Target, peptidylprolyl isomerase: MGVEVETICAGDGSTFPKTGQTVSVHYTGTLTNGTKFDSSRDRGKPFKFRIGKGEVIKGWDVGVAQMSVGQRAKLTCSPDFAYGSRGHPGVIPPNATLIFDVELLGLE

Starting minibinder: MSLEEIVEKYANAWIEYIREGGLPPKDKEAHEAFDELKRMALKEAGIEDEEEAEEVAEMMEEIVKEWYKKRLEELAAQ

Co-folded model of the target and the binder:
């Protein structure tokens, strides 16, 4: 599987994102060596995106769809579910596995 | 403009793209945006040699890496 979802804190177990819904999350992203590359928590503002529409990397479209509202989970995204061999210039190196601590705050 | 000034100009344009939300977990179109800025830098510098072109890209990336490290340190200190 290109993304592994490990629960840190359980959600409601019943309210799951549907394709096209706007989801609101907090997240902290790290490389496998522990280096943080981004965090919405550091910015103090939730991140919002439409799920299942390719607005975010595939690991998020697949992984966050498996989370219920209130859940906090560790998403481990293989490179092909993240930025692949090209990376994100200056931020994510080539062929990087990305780890996200994601909390699903709500749906709109 | 010197090569260093041109490289800095387009590295800063990439930094601006990142500031406007071109960060993980955003989609994969970032590569196309970076490639366009790279082409603009090469055109302005008059560089057609592939070896020099690769060097320009590396110079741009290094500037961005240094900025991004500092940004992460600043955010972590909040």
């Amino acid at each position: 599987m290109g993304v592994e979802v490990e629960t840190i804190c359980a959600g409601d177990g019943s309210t799951f994102p549907k394709t096209g819904q706007t989801v609101s999350v907090h997240y902290t992203g790290t490389l496998t060596n522990g280096t943080k590359f981004d965090s919405s928590r550091d910015r103090g503002k939730p991140f919002k995106f439409r799920i299942g529409k390719g607005e975010v990397i595939k690991g998020w479209d697949v992984g966050v769809a498996q989370m219920s509202v209130g859940q906090r989970a560790k998403l481990t995204c293989s490179p092909d579910f993240a930025y692949g061999s090209r990376g994100h210039p200056g931020v994510i190196p080539p062929n990087a596995t990305l780890i996200f601590d994601v909390e699903l705050l709500g749906l709109e | 403009m010197s090569l260093e000034e041109i490289v800095e100009k387009y590295a800063n344009a990439w930094i601006e793209y990142i500031r406007e939300g071109g960060l993980p977990p955003k989609d994969k179109e970032a590569h196309e945006a970076f490639d366009e800025l790279k082409r603009m830098a090469l055109k302005e510098a008059g560089i057609e040699d592939e070896e020099e072109a690769e060097e320009v890209a590396e110079m741009m990336e290094e500037i961005v890496k240094e900025w991004y490290k500092k940004r992460l340190e600043e955010l972590a200190a909040q």

All structures and mutation effects were computed rather than measured, with each effect inferred from how a prediction model rated the interface.

## Variant 1

D27→R + K28→R + F34→I decreased predicted affinity relative to the starting design. Binder F34 had rested against target P89, while binder D27 only grazed the target and K28 made no lasting contact. The variant could not be placed reliably, so its contacts offered no explanation.

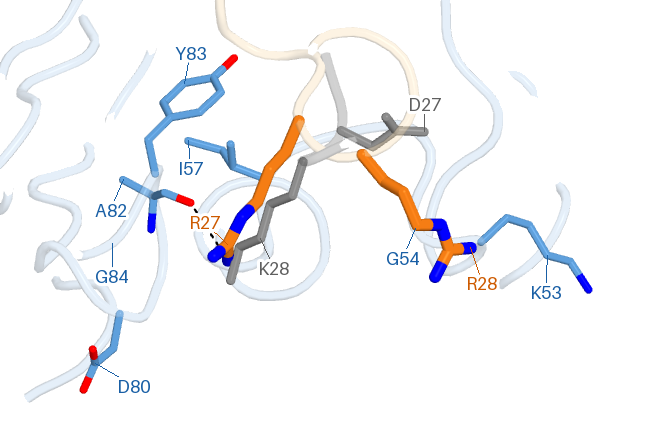
D27→R + K28→R near target G54, I57 and Y83, with old side chains gray, new ones orange and target residues blue. Only one of the repeated predictions is pictured each time, with dashes for its possible hydrogen bonds; the discussion ignores those that don't recur across predictions.

## Variant 2

D27→K + E61→T + L72→M was favored by the calculation and became the running best. Unlike the aspartate, binder K27 lay against target I57 and Y83 and hydrogen-bonded to the A82 backbone. Lysine's long chain and terminal amine suit both roles, which may explain the gain, though no mutation was isolated. Binder T61 still met target P89, while M72 lost target F37 and binder L75 lost target D42.

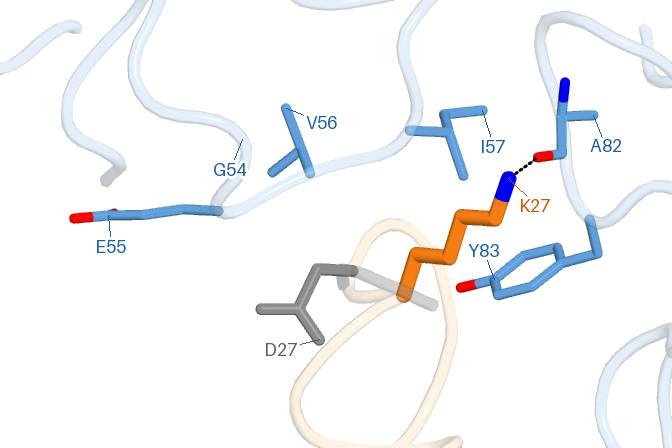
D27→K beside target I57, A82 and Y83.

## Variant 3

The predicted effect of P24→Y + F34→W was negative. Binder P24 had nestled among target F37, Y83, H88, V91 and I92, its backbone bonded to target Y27. Tyrosine lost F37 and bonded to Y83 instead, while binder P25 and K26 lost their own bonds to that residue, suggesting a displaced loop. Binder W34 still leaned on target P89, but W14 no longer did.

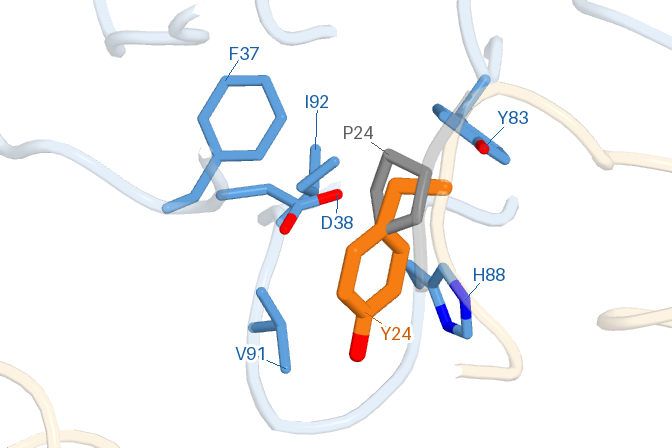
P24→Y among target F37, Y83, H88 and V91.

## Variant 4

G22→A + P24→K + D35→G was strongly disfavored, and no dependable binding geometry emerged. Binder G22 had made a backbone hydrogen bond to target H88, and binder D35 a salt bridge to target R86. Removing that acid, restricting the glycine backbone or bringing a charge into proline's largely nonpolar site could each have contributed.

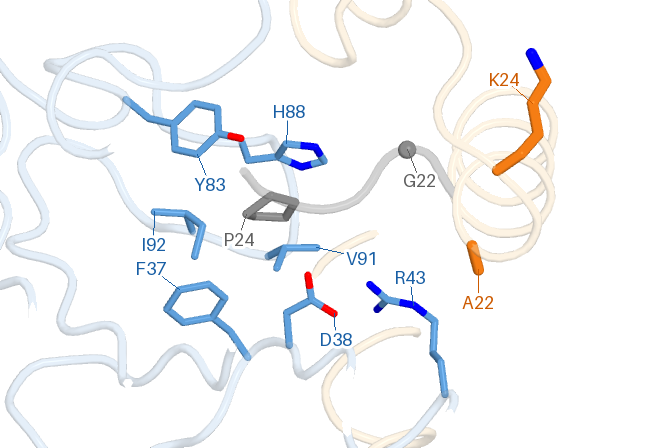
P24→K + G22→A near target F37, Y83 and H88, with the variant laid onto the earlier design's pose.

## Variant 5

Predicted affinity decreased sharply with P25→A + A30→L + F34→G. Binder P25 had occupied the hydrophobic pocket formed by target Y27, F47, V56 and W60, and binder A30 had only brushed target H88. The new placement was uncertain, but alanine would fill less of the pocket, and glycine could not replace a ring against target P89.

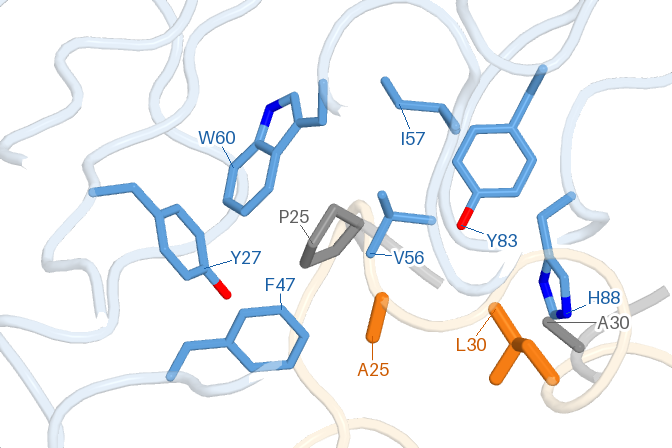
P25→A + A30→L near target F47, V56, W60 and H88.

## Variant 6

P25→A + K28→D + V64→L had a strongly negative predicted effect and left the binder's position unresolved. Binder K28 had skimmed target G54, and binder V64 had sat against target G90. Sharing P25→A with variant 5 made the pocket proline the leading suspect, without proving it.

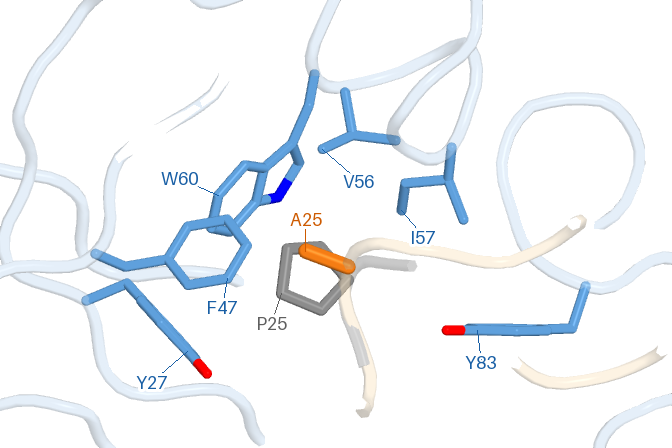
P25→A among target Y27, F47, V56 and W60.

## Variant 7

The calculation heavily disfavored W14→I + P24→M + K65→S, giving no trustworthy complex. Binder W14 had covered target H88 and P89 and hydrogen-bonded to the P89 backbone, which an isoleucine side chain cannot do. That and the proline's removal probably mattered more than binder K65's faint contact with target G90.

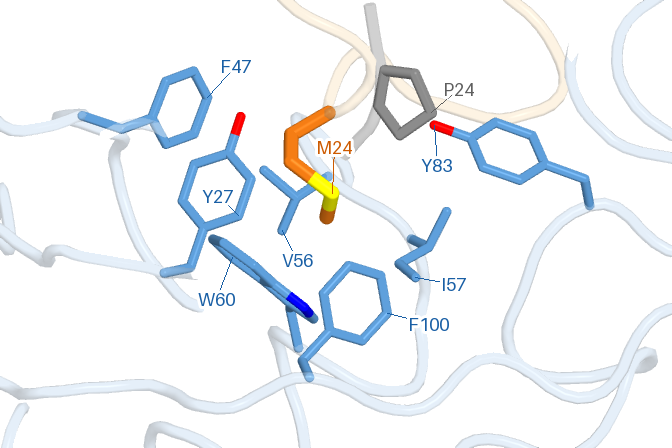
P24→M near target Y27, F47, W60 and F100.

## Variant 8

With G22→N + P24→Q, predicted affinity decreased greatly. The new contacts could not be established. Glycine permits unusual backbone angles and proline restricts them, so replacing both may have undone the loop shape that fitted against target Y83 and H88.

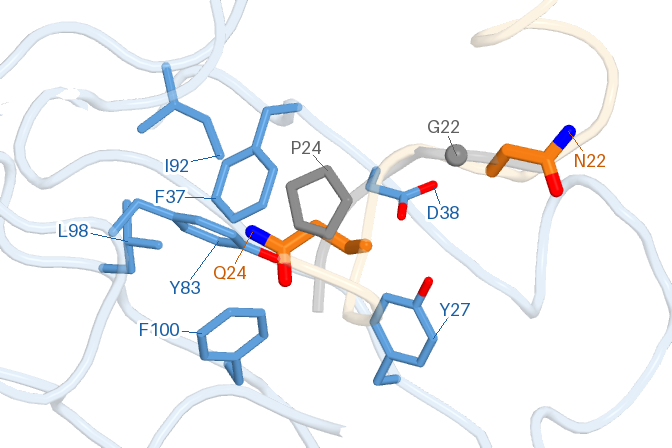
P24→Q + G22→N near target Y27, F37 and Y83.

## Variant 9

P24→N + V64→L was disfavored by a wide margin, with no reliable placement. Polar asparagine plausibly suited target F37, V91 and I92 less well than proline's ring, although the larger leucine might also have crowded target G90.

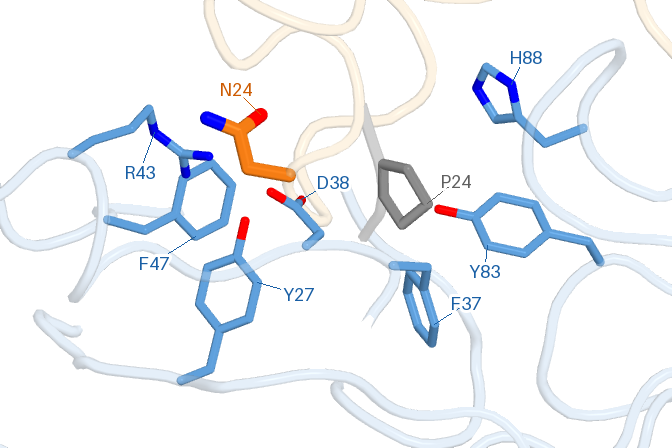
P24→N near target F37, D38 and Y83.

## Variant 10

L23→H + K27→L + K28→L left predicted affinity about the same and was not carried forward. Binder L23 had touched target D38 and V91; histidine hydrogen-bonded to D38 and met R43 and F47. Binder position 27 lost its bond to target A82, but both new leucines made backbone bonds to target E55. Gains and losses apparently balanced.

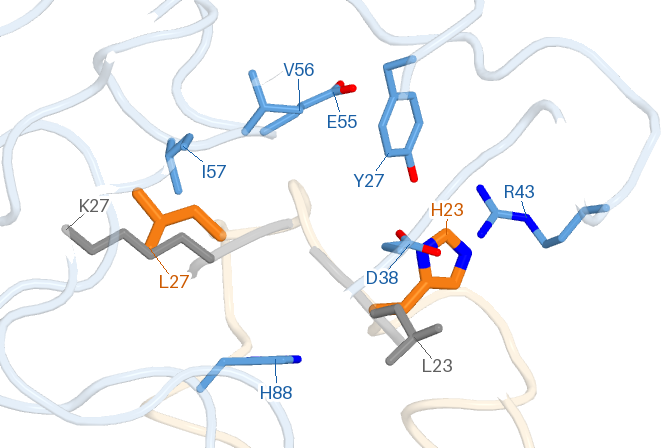
K27→L + L23→H near target D38, R43, E55 and I57.

## Variant 11

The predicted effect of P24→W + Y68→N was strongly negative. Tryptophan kept many of proline's neighbors but, like tyrosine earlier, switched its backbone bond from target Y27 to Y83. Binder N68 lacked the bond to target F37, and binder G22 and P25 also lost hydrogen bonds. New contacts from binder R71, M72 and L75 evidently did not compensate.

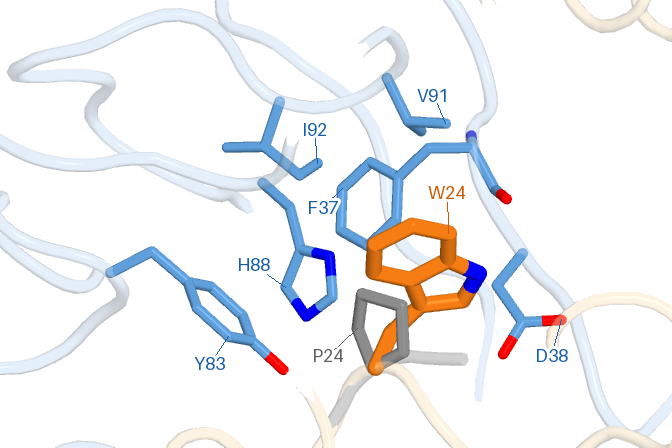
P24→W among target F37, H88, V91 and I92.

## Variant 12

K27→F + F34→Y + D35→Q greatly decreased predicted affinity. No credible arrangement was found, leaving the cause open. Phenylalanine could not reproduce lysine's bond to target A82, nor neutral glutamine the salt bridge to target R86.

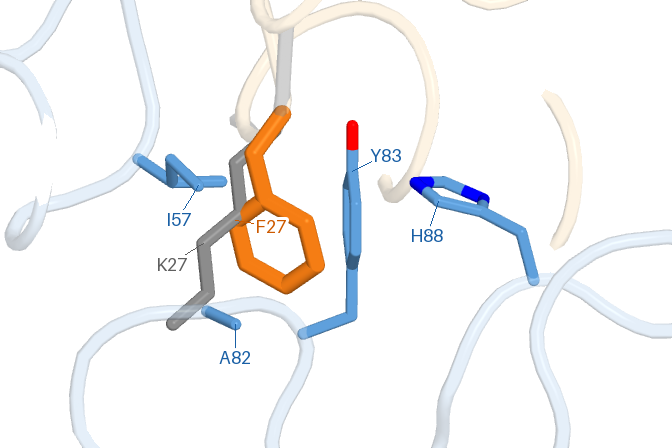
K27→F beside target I57, A82 and Y83.

## Variant 13

The calculation disfavored L23→F + D35→L. Binder position 23 traded target D38 and V91 for R43, and L35 made no stable contact where aspartate had paired with target R86. Binder K27 also lost its bond to target A82. The missing salt bridge was a plausible contributor.

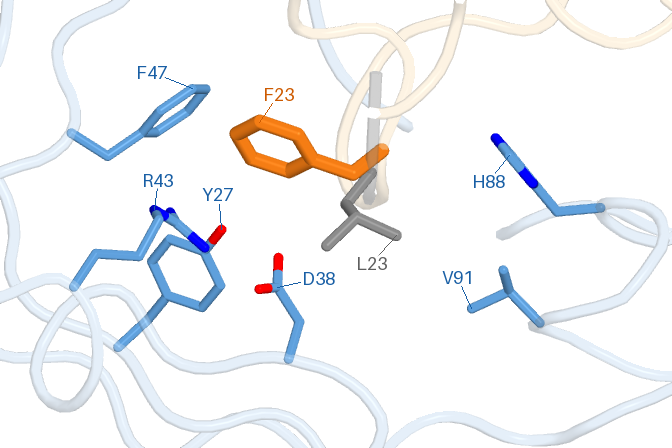
L23→F near target D38, R43 and V91.

## Variant 14

Predicted affinity increased with K26→S + Y68→H + R71→E, making this the running best. Binder K26 had contacted target F47 and Y83; serine instead met V56 and bonded backbone to backbone with E55. Binder H68 kept the bond to target F37 and also lay against it, while position 71 stayed out of steady contact.

The loop also shifted by one residue. Binder L23 took over P24's site by target Y83 and H88, and P24 now occupied P25's former pocket. This new register may explain the gain, though no single mutation could be credited.

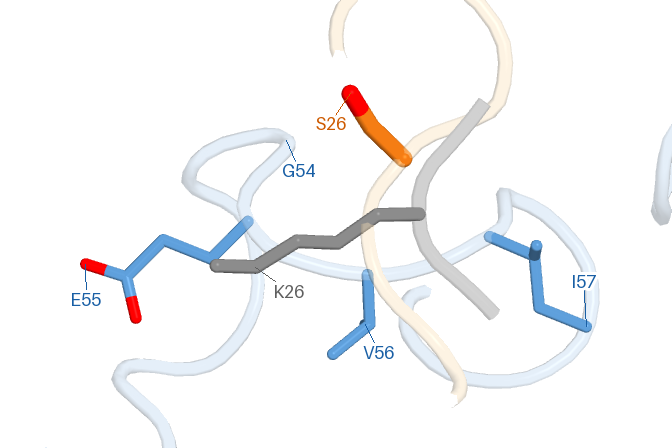
K26→S beside target E55 and V56, with the old binder laid onto the new pose.

## Variant 15

L23→E + P24→R + V64→L was strongly disfavored, and the complex was too uncertain to interpret. Binder L23 had contacted target F37 and Y83, and binder P24 target F47, V56, I57 and W60. Burying charges at these largely nonpolar sites was probably costly.

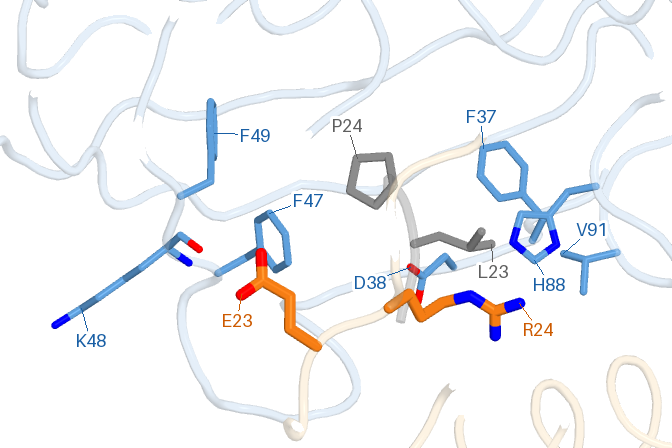
L23→E + P24→R near target F37, D38 and F47, with the variant laid onto the earlier design's pose.

## Variant 16

R19→K + P25→V had a positive predicted effect, and both mutations were kept. Binder position 19 had no lasting contact either way, and valine retained proline's backbone bond to target Y83, so the contacts did not explain the gain. Position 25 had left the pocket, which may be why its proline was now replaceable.

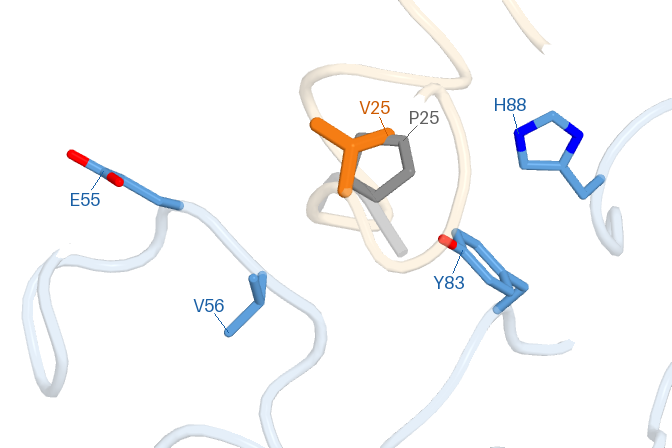
P25→V near target E55, Y83 and H88.

## Variant 17

The calculation favored V25→E + V64→A, which became the running best. Binder E25 kept the backbone bond to target Y83 and added a hydrogen bond to H88, a natural partner for a carboxylate. Binder A64 only grazed target P89 and G90, while binder I18 and T61 gained contacts with target V91 and P89, respectively. Either the new bond or closer seating of the helices could have helped.

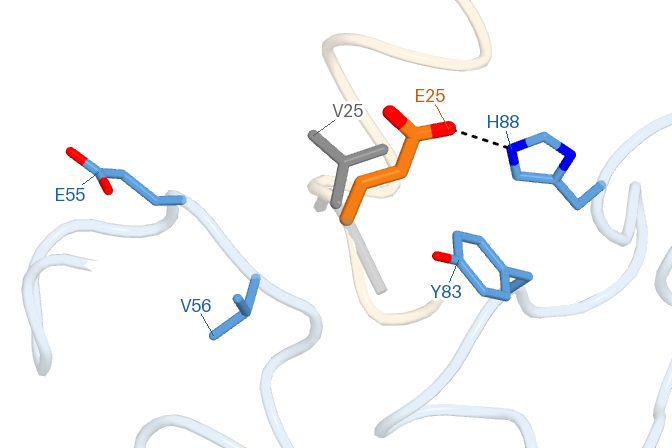
V25→E near target Y83 and H88.

## Variant 18

Predicted affinity decreased steeply with L23→Q + K65→R + L75→G, and the binder had no well-defined position. Binder K65 had rested on target G90, and binder L75 on target D42. Glutamine may have suited target F37 and Y83 poorly, and glycine may have weakened the binder's last helix.

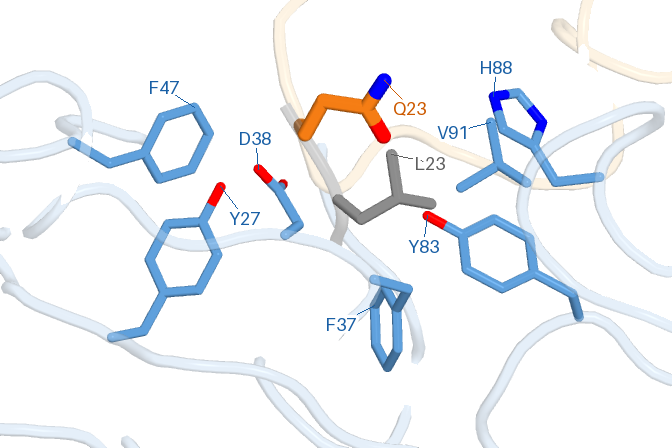
L23→Q among target F37, D38, Y83 and H88.

## What the predictions favor

The best design was variant 17, with far higher predicted affinity than the start. It carried R19→K + P25→E + K26→S + D27→K + E61→T + V64→A + Y68→H + R71→E + L72→M.

Final sequence: MSLEEIVEKYANAWIEYIKEGGLPESKKEAHEAFDELKRMALKEAGIEDEEEAEEVAEMMTEIAKEWHKKEMEELAAQ

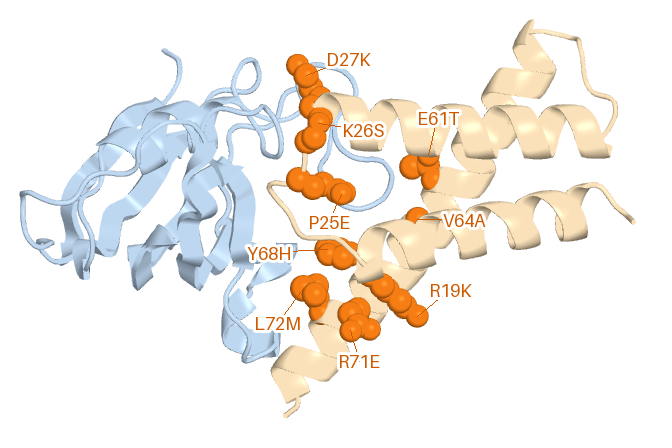
The whole final complex, with the target pale blue, the binder pale orange and side chains that differ from the start as orange spheres.

The predictions favor a binder loop that seats a proline, here P24, in the pocket of target Y27, F47, V56, I57, W60 and F100, with a backbone bond to I57. Around it, they favor a leucine at binder position 23 against target F37 and Y83, a hydrogen-bonding glutamate at 25 for target H88, a small serine at 26 beside target G54 and E55, and an aliphatic stretch at 27 against target Y83.

On the binder's helices, the favored design keeps aromatic W14 and F34 on target P89, H31 and acidic D35 at target R86, and H68 bonded to the target F37 backbone. The changes to avoid are replacing the pocket proline, putting glutamate or glutamine at binder position 23, removing the acid at 35, replacing W14 or F34, and enlarging position 64 to leucine. Each was disfavored only alongside other mutations, so its individual cost remains an inference.